# Mutating an antibody Fv against a bacterial iron-sulfur cluster assembly accessory protein

The target, an iron-sulfur cluster assembly accessory protein: MPVTLTETAASEVKRILGEQSVPDGTVLRVGVKGGGCSGFSYDLNFDSETSEKDRVTDFFGVKLAIEKKFDPYLDGTVIDFVTNDLGQRGFKFTNPNVVKSCGCGSSFSV

The starting Fv, numbered sequentially along each chain (H: heavy, L: light; target residues take no prefix): VH: QVQLQESGPGLVAPSQSLSITCTVSGFSLTSYLVNWVRQPPGKGLEWLGMIFGLGYTLYNSALKSRLSISKDNSKSQVFLKMNSLHTDDTARYYCARLEGRYLAYWGQGTTVTVSS VL: DIVLTQSPASLSASVGETVTITCRASGNIDKNLAWYQQKQGKSPQLLVYYASNLADGVPSRFSGSGSGTQYSLKINSLQPDDFGSYYCQHHDLFSFTFGGGTKLEIK

Structure prediction before any mutation:
């Protein structure tokens, strides 16, 4: 199961992109970096370029790019946009490979 | 209680293939990553590779062309295969469970000697 | 790929002494470093994770420290059970490596 972006998350991405002057073809790039309370965390960036190393998928008009090497860490992850327990809105990651998370959903351990 | 146990052939001839089984208990292979590490006699630890809960694998780049890691979730077994053996592949082979970025649970290891 | 260089390669010390073992990384590893103890004929055992956190059951005379590229394991008041080999280890996403080891011997 690849990484997926919910309609709510895609709407928020489109809202952010509409506030910025971005090149045509700008993608939402999803990756993994070291850090966070569980050892790894998600990395969301906008990128103007992709290559054959990327898997690019369209979700509700948002192009999502993931470098294929991250498949072991990210496969099956759902990216949503939700209100947290403190009333703050943000992106939430649900990953079936996670053994534990630190409650915010932005970091994980495998 | 978490346990890992390696089972291997003991003695193998050069140019042949090595097959080692790691049998685990106390956890599911769908939820945790298992790593293979080897240690030649009198030498240090060398990471060989890992297998993810969904079956993805990563390998030590120097050995990748000769390694294959697989598993059977229903039998709680992880398999290491290494082709084209050399005498330098003589080592104690361990399986270990990853916790975050670290190996908290280790098997006792099994010694494999590659000799004619 | 990250290379970990441990020093010294071997070390002799007496019971009751304090020793420090070092591990240098070829690039910034952001405290993603662990220490393992391996007693003769036994499997490695995790001592320290994330540079300074003691694993469960590890005596407080062990301490880890460091950041960036420089890391240390300190053993206060050596006990007879502390002699053996020590390894540092790094894992980040696609990199997994051990240091060359430090053998700690009784003087």
């Amino acid at each position: 199961m690849p990484v997926t972006l919910t309609e709510t998350a895609a709407s928020e991405v489109k809202r952010i992109l509409g506030e910025q002057s971005v090149p045509d073809g700008t993608v939402l790039r999803v990756g993994v970096k070291g850090g966070g309370c569980s050892g790894f965390s998600y990395d969301l960036n906008f990128d103007s370029e992709t290559s054959e190393k990327d898997r690019v998928t369209d979700f509700f008009g948002v192009k999502l790019a993931i470098e294929k090497k991250f498949d072991p860490y990210l496969d099956g992850t759902v990216i949503d946009f939700v209100t947290n327990d403190l009333g703050q809105r943000g992106f939430k990651f649900t990953n079936p490979n996670v053994v534990k998370s630190c409650g915010c959903g932005s970091s994980f351990s495998v | 209680q978490v346990q890992l146990q390696e089972s291997g052939p003991g003695l193998v001839a050069p140019s042949q293939s090595l097959s080692i089984t790691c049998t685990v208990s106390g956890f599911s292979l769908t939820s945790y990553l298992v790593n293979w590490v080897r240690q030649p006699p009198g030498k240090g630890l060398e990471w060989l590779g890992m297998i993810f809960g969904l079956g993805y694998t990563l390998y030590n780049s120097a050995l990748k062309s000769r390694l294959s890691i697989s598993k059977d979730n229903s039998k709680s077994q992880v398999f290491l295969k290494m082709n084209s053996l050399h005498t330098d592949d003589t080592a104690r082979y361990y399986c270990a469970r990853l916790e975050g970025r670290y190996l908290a649970y280790w098997g006792q290891g099994t010694t494999v000697t590659v000799s004619s | 790929d990250i290379v970990l260089t441990q020093s010294p390669a071997s070390l002799s010390a007496s019971v009751g002494e304090t020793v420090t073992i070092t591990c240098r990384a070829s690039g910034n590893i952001d405290k993603n470093l662990a220490w393992y103890q391996q007693k003769q004929g036994k499997s490695p055992q995790l001592l320290v994770y994330y540079a300074s956190n003691l694993a469960d059951g590890v005596p407080s005379r062990f301490s880890g420290s460091g950041s960036g590229t420089q890391y240390s394991l300190k053993i206060n008041s050596l006990q007879p059970d502390d002699f053996g080999s020590y390894y540092c280890q790094h894992h980040d996403l696609f990199s997994f490596t051990f240091g060359g080891g430090t053998k700690l011997e009784i003087k």

Every structure and binding outcome here came from prediction, and nothing was measured.

## Step 1. H:F52R + L:H91F

In the starting design, our first reference, H:F52 of CDR-H2 rested against the target's helical P72 and Y73. L:H91 of CDR-L3 grazed F40 and Y73.

It was H:F52R + L:H91F under evaluation, and the result was a far looser predicted binder than the reference. No reliable complex emerged, so the new contacts were unknown. A charged arginine may have suited the proline and tyrosine rings poorly, but the two mutations could not be separated.

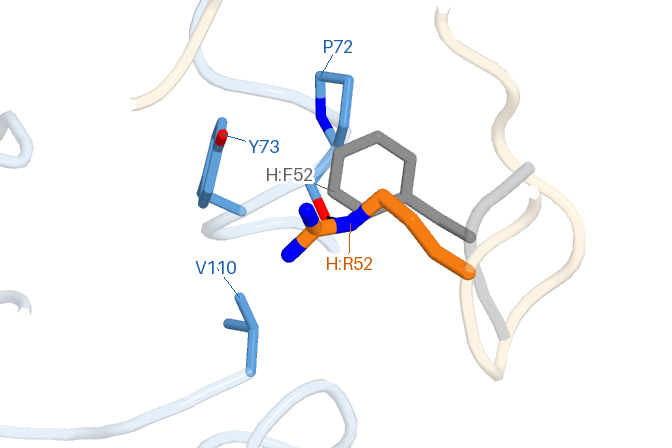
H:F52R near P72, Y73 and V110, with the old side chain gray, the new one orange and target residues blue. Each close-up shows one of several predicted models, with close polar atoms joined by dashes; a bond that most other predictions lack is treated as absent in the text.

## Step 2. H:G53V + H:Y56S

Both positions lay in CDR-H2. H:G53 had no consistent partner, while H:Y56 covered D71, P72 and D75 and hydrogen-bonded to D75.

I'd call H:G53V + H:Y56S a winner for predicted binding, and it became the reference. The valine nestled against the loop residues P96 and N97, its backbone hydrogen-bonding to N97, while the serine kept only P72. Nearby, H:F52 gained N97, H:L58 gained P72, and H:L54 traded N97 for P96. The new hold on this loop plausibly outweighed the lost bond to D75.

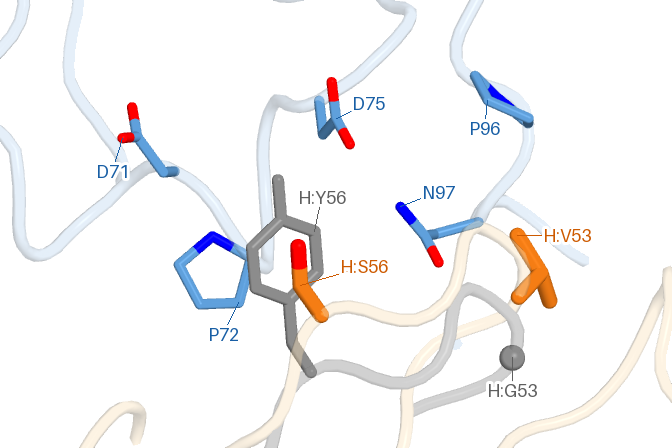
H:G53V + H:Y56S with D71, P72, D75, P96 and N97.

## Step 3. H:R101M

H:R101 of CDR-H3 lay against G39 and F40 and hydrogen-bonded to the G39 backbone.

My read on H:R101M was a probable gain in predicted affinity, and it was carried forward. Methionine retained only G39. H:L33 moved from V110 to N97, L:L93 moved from F40 to G34, and H:G100 lost a backbone bond to V110. These contacts did not explain the gain, though burying arginine's positive charge here may have been costly.

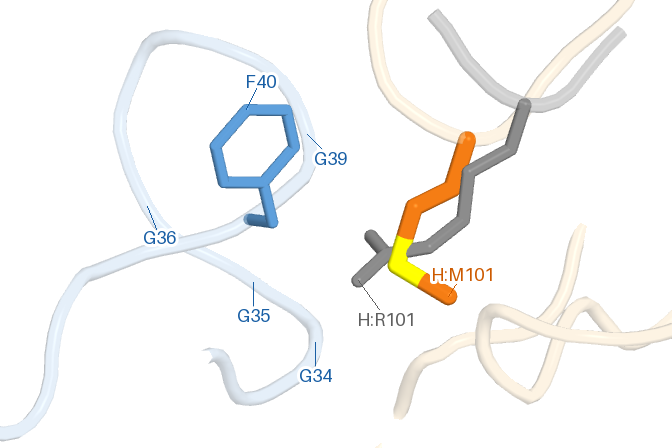
H:R101M with G34, G35, G36, G39 and F40.

## Step 4. H:Y32M + H:L33F

In CDR-H1, H:Y32 leaned on V99 and H:L33 on N97.

The H:Y32M + H:L33F variant was predicted to bind much more weakly than the reference and was dropped. Both new residues kept those partners, but the Fv settled differently on the target, parting H:F52 from N97 and H:L54 from P96. Reshaping CDR-H1 seemed to have dislodged the neighboring CDR-H2.

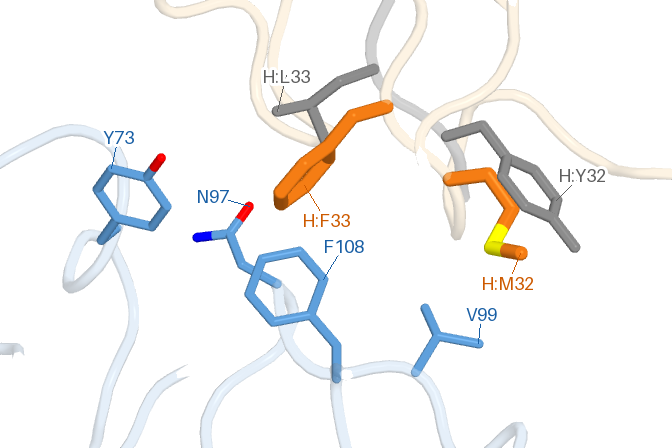
H:Y32M + H:L33F with Y73, N97, V99 and F108.

## Step 5. H:S31L + H:L54I

H:S31 of CDR-H1 only brushed V99, and H:L54 of CDR-H2 touched D75 and P96.

On a quick pass, H:S31L + H:L54I seemed to hurt predicted binding badly, so the reference stood. Both new side chains met the same partners as before, leaving the loss unexplained. An exposed leucine or isoleucine's branching close to the backbone could have been unfavorable.

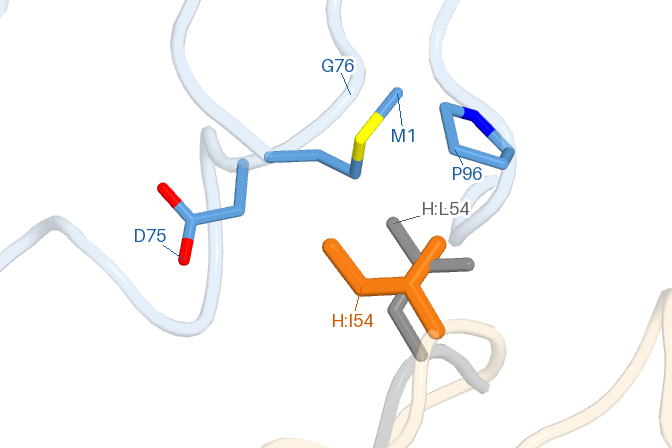
H:L54I with M1, D75, G76 and P96.

## Step 6. H:S56D + L:L93W

H:S56 touched P72. L:L93 of CDR-L3 lay against V32, K33, G34 and Y73, with a backbone hydrogen bond to Y73.

Evaluating H:S56D + L:L93W gave a far looser predicted binder, and neither mutation was kept. The aspartate stayed on P72 but came close to D75, pairing two negative charges. The tryptophan kept the backbone bond and exchanged G34 for F40 and F70. Charge repulsion was a likely cause, although the bulky indole may have contributed.

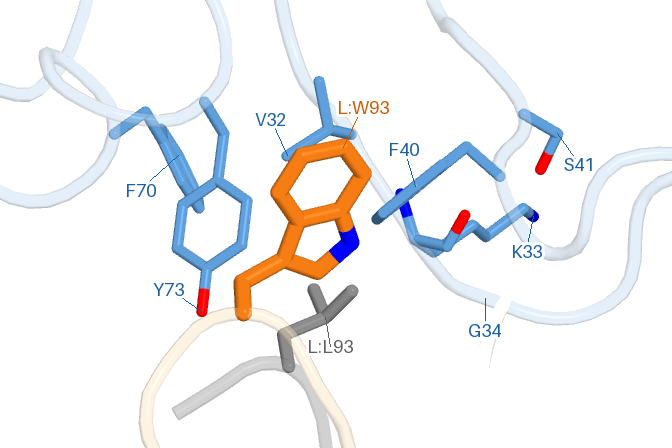
L:L93W with V32, K33, G34, F40, S41, F70 and Y73.

## Step 7. H:F52L + H:S56G

H:F52 spanned P72, Y73 and N97, and H:S56 again touched just P72.

I'd call H:F52L + H:S56G a heavy loser for predicted binding, and it was set aside. Leucine reached the same residues as phenylalanine, glycine had no lasting contact, and L:L93 picked up F40. Leucine may have matched the target's rings less well than an aromatic face did, and glycine may have loosened the loop.

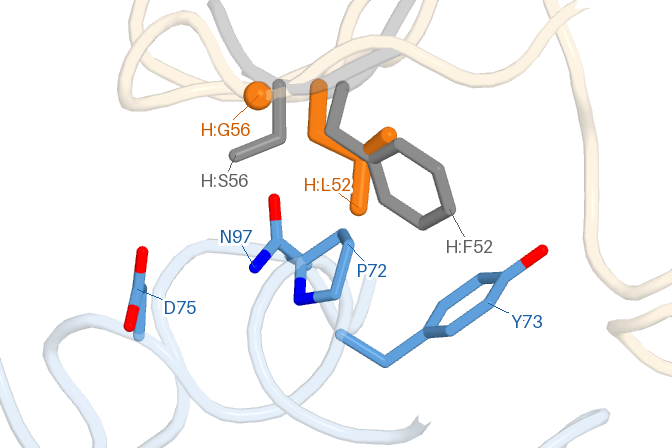
H:F52L + H:S56G with P72, Y73, D75 and N97.

## Step 8. H:S56R + H:Y102R

H:S56 still met only P72, while H:Y102 of CDR-H3 had no regular contact with the target.

Here I read H:S56R + H:Y102R as a probable gain in computed affinity, and it became the reference. H:R56 stretched across D71, P72 and D75 and formed a salt bridge with D75. H:R102 merely grazed C37. A positive charge on this acidic patch was the likelier explanation, though neither arginine was tested alone.

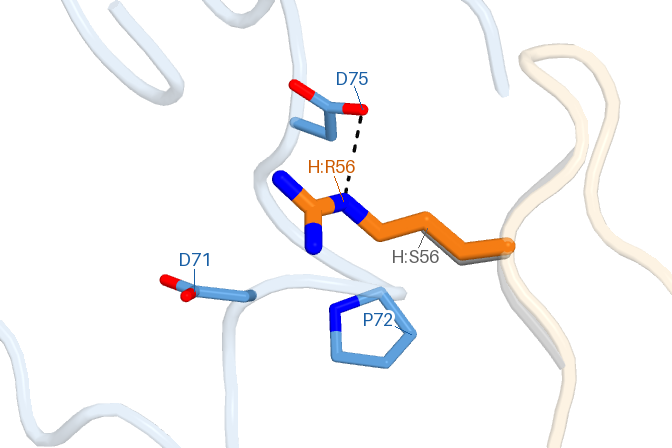
H:S56R with D71, P72 and D75.

## Step 9. H:V53A + H:M101Q

H:V53 held P96 and N97, with its backbone bond to N97. In this reference, H:M101 touched G39, F40 and Y73.

The H:V53A + H:M101Q variant showed much weaker predicted binding and was discarded. Alanine hardly reached the loop, and the backbone bond disappeared. Glutamine hydrogen-bonded to the G39 backbone and kept F40 but left Y73. Elsewhere, H:L58 lost P72 and L:F94 gained Y73. Alanine was probably too small to secure the loop, although glutamine may have shared the blame.

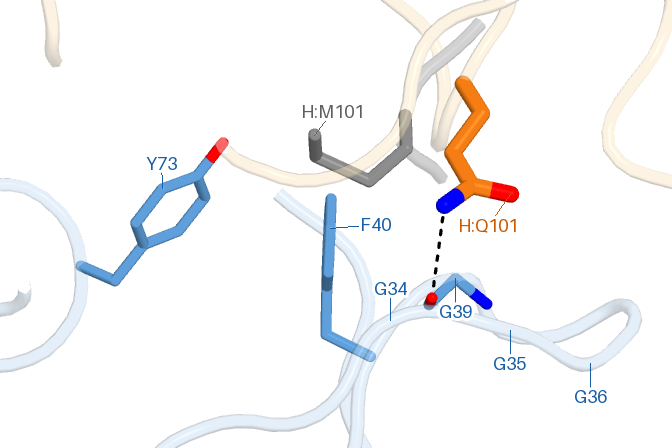
H:M101Q with G34, G35, G36, G39, F40 and Y73.

## Step 10. H:V53H + H:R102N

H:V53 sat on P96 and N97 as before, and H:R102 skimmed C37.

At a glance, H:V53H + H:R102N appeared to hurt predicted binding severely, and the reference stayed. Histidine hydrogen-bonded to N97, including its backbone, and reached V110, but gave up P96. The asparagine found no stable partner. H:F52 lost N97, H:L54 lost P96 and H:L58 lost P72, suggesting that the new hydrogen bonds came at the expense of the fit across CDR-H2.

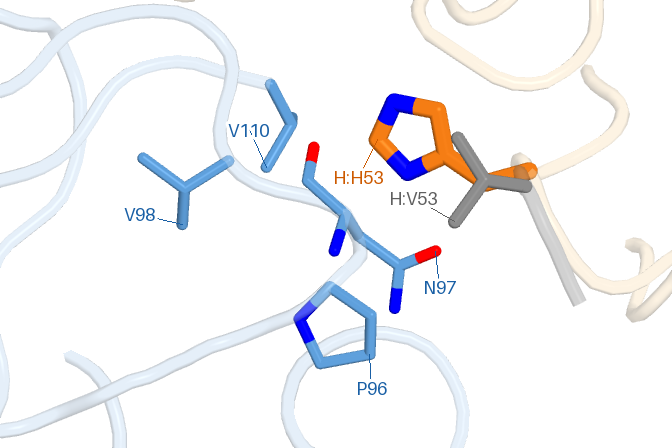
H:V53H with P96, N97, V98 and V110.

## Step 11. H:V53P + L:F94Y

H:V53 supplied its packing and backbone bond at P96 and N97, while L:F94 of CDR-L3 rested on the helical K69 and F70.

When H:V53P + L:F94Y was evaluated, the modelled binder was far looser than the reference and was not kept. Proline touched only N97 and lost the backbone bond, perhaps because it has no amide hydrogen to donate. Tyrosine kept K69 but left F70, and H:L33 lost N97. Either mutation could have accounted for the decline.

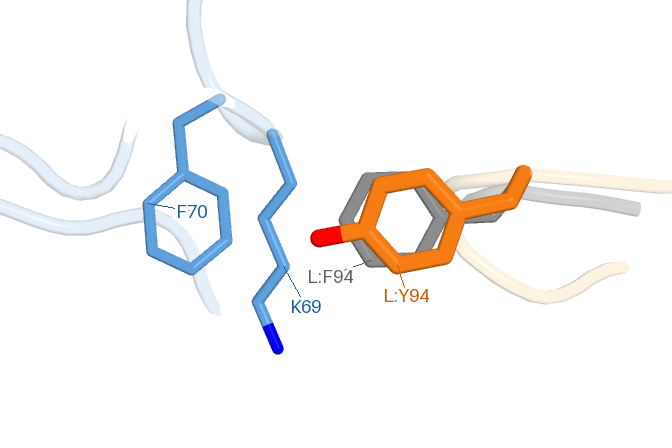
L:F94Y with K69 and F70.

## Step 12. H:G100S + H:M101E

In CDR-H3 of this reference, H:G100 shared a backbone hydrogen bond with V110, and H:M101 lay against G39, F40 and Y73.

I'd call H:G100S + H:M101E a winner in the predictions, and it took over as the reference. Serine preserved the bond to V110. Glutamate lay against F40 and S109 and hydrogen-bonded to S109 and the V110 backbone, partly through its own backbone. This network at the end of the target chain probably drove the gain, perhaps with serine steadying the loop. It came despite H:R56 drawing near the like-charged R55.

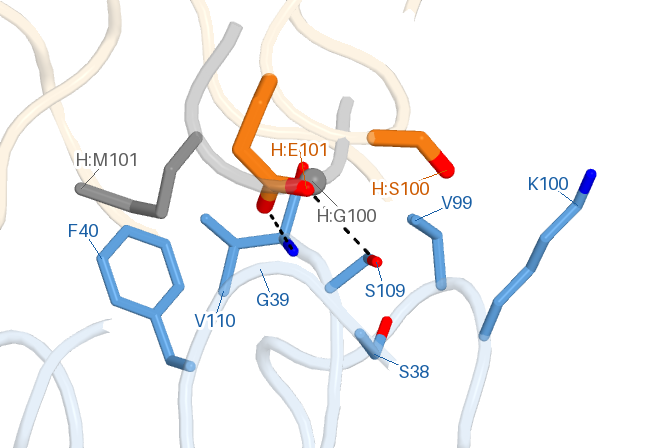
H:G100S + H:M101E with S38, G39, F40, V99, K100, S109 and V110.

## Step 13. H:F52L

H:F52 still bridged P72, Y73 and N97, and this time it was mutated alone.

My reading of H:F52L was a probable large loss in predicted affinity, so phenylalanine stayed. The variant could not be placed reliably on the target. Hydrophobicity alone apparently did not suffice here, and the leucine could by itself have explained step 7.

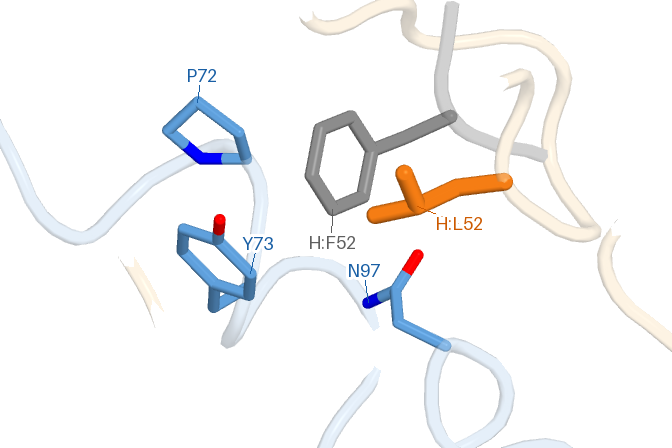
H:F52L with P72, Y73 and N97.

## Step 14. H:L33F + H:F52P

H:L33 touched N97 and V110, beside H:F52 on P72, Y73 and N97.

The H:L33F + H:F52P variant was expected to bind far more weakly than the reference and was dropped. No trustworthy complex was obtained. Proline removed the aromatic ring and may have distorted CDR-H2, and a new ring at H:33 evidently did not compensate.

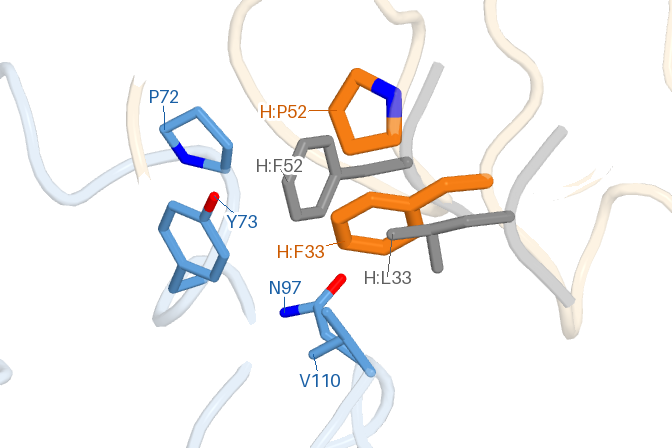
H:L33F + H:F52P with P72, Y73, N97 and V110.

## Step 15. H:L58K

H:L58 of CDR-H2 lay against P72 and Y73.

On a quick look, H:L58K seemed to hurt predicted binding greatly, and leucine was retained. Lysine stayed on Y73 and hydrogen-bonded to it but abandoned P72. L:H91 and L:D92 also gained contacts with Y73, while H:E101 lost its bond to S109. The new polar contacts probably could not repay that loss and the missing nonpolar cover on P72.

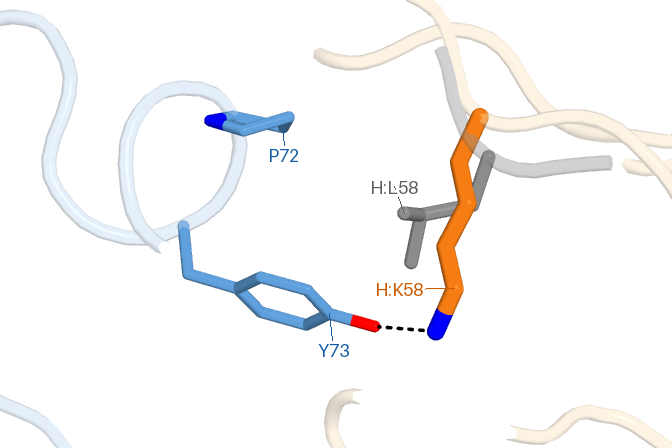
H:L58K with P72 and Y73.

## Step 16. H:F52Q

H:F52 sat, as before, against P72, Y73 and N97.

With H:F52Q under evaluation, the result was a far looser predicted binder, and the reference was unchanged. The prediction gave no dependable binding arrangement. Like arginine, leucine and proline, glutamine lacked the aromatic ring that this spot appeared to need.

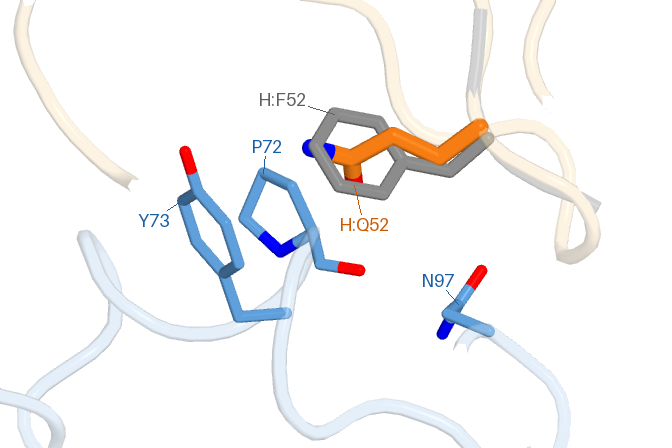
H:F52Q, laid onto the earlier design's pose, with P72, Y73 and N97.

## The best design and what the target wants

The step 12 design was the best overall, with a confidently modelled interface and far better predicted binding than the start. It carried H:G53V + H:Y56R + H:G100S + H:R101E + H:Y102R and an unchanged light chain.

Its sequence: VH: QVQLQESGPGLVAPSQSLSITCTVSGFSLTSYLVNWVRQPPGKGLEWLGMIFVLGRTLYNSALKSRLSISKDNSKSQVFLKMNSLHTDDTARYYCARLESERLAYWGQGTTVTVSS VL: DIVLTQSPASLSASVGETVTITCRASGNIDKNLAWYQQKQGKSPQLLVYYASNLADGVPSRFSGSGSGTQYSLKINSLQPDDFGSYYCQHHDLFSFTFGGGTKLEIK

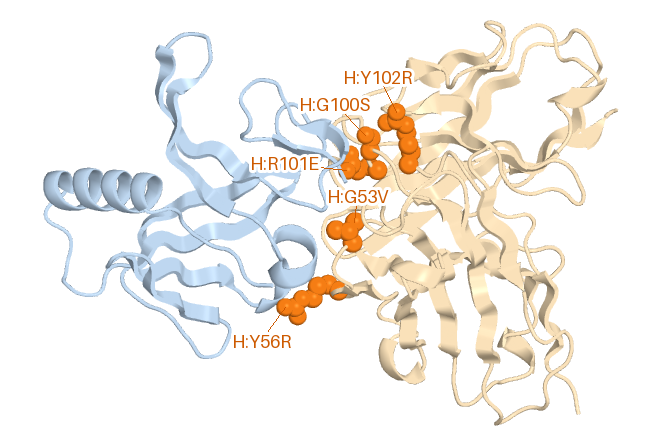
The whole final complex, with the target pale blue, the binder pale orange and side chains that differ from the start as orange spheres.

The predictions favored nonpolar cover on P72 and Y73, from an aromatic ring at H:52 and leucine at H:58. These preferences were the best supported, since single mutations tested them. Beside them, a compact valine at H:53 suited the P96 and N97 loop, and arginine at H:56 formed salt bridges with both D71 and D75 in the final model.

In CDR-H3, the predictions favored serine at H:100 together with glutamate at H:101, hydrogen-bonding to S109 and V110. H:Y32 on V99 and H:L33 on N97 and V110 were best left alone. So were L:H91, L:L93 and L:F94, which together covered V32, F40, K69, F70 and Y73, although these CDR-H1 and CDR-L3 residues were only mutated in pairs.

The predictions argued against losing the ring at H:52, placing lysine at H:58 or keeping arginine at H:101. Paired mutations also cautioned against an acid facing D75 and against alanine, histidine or proline at H:53. Added hydrogen bonds were not favored when they displaced the existing packing.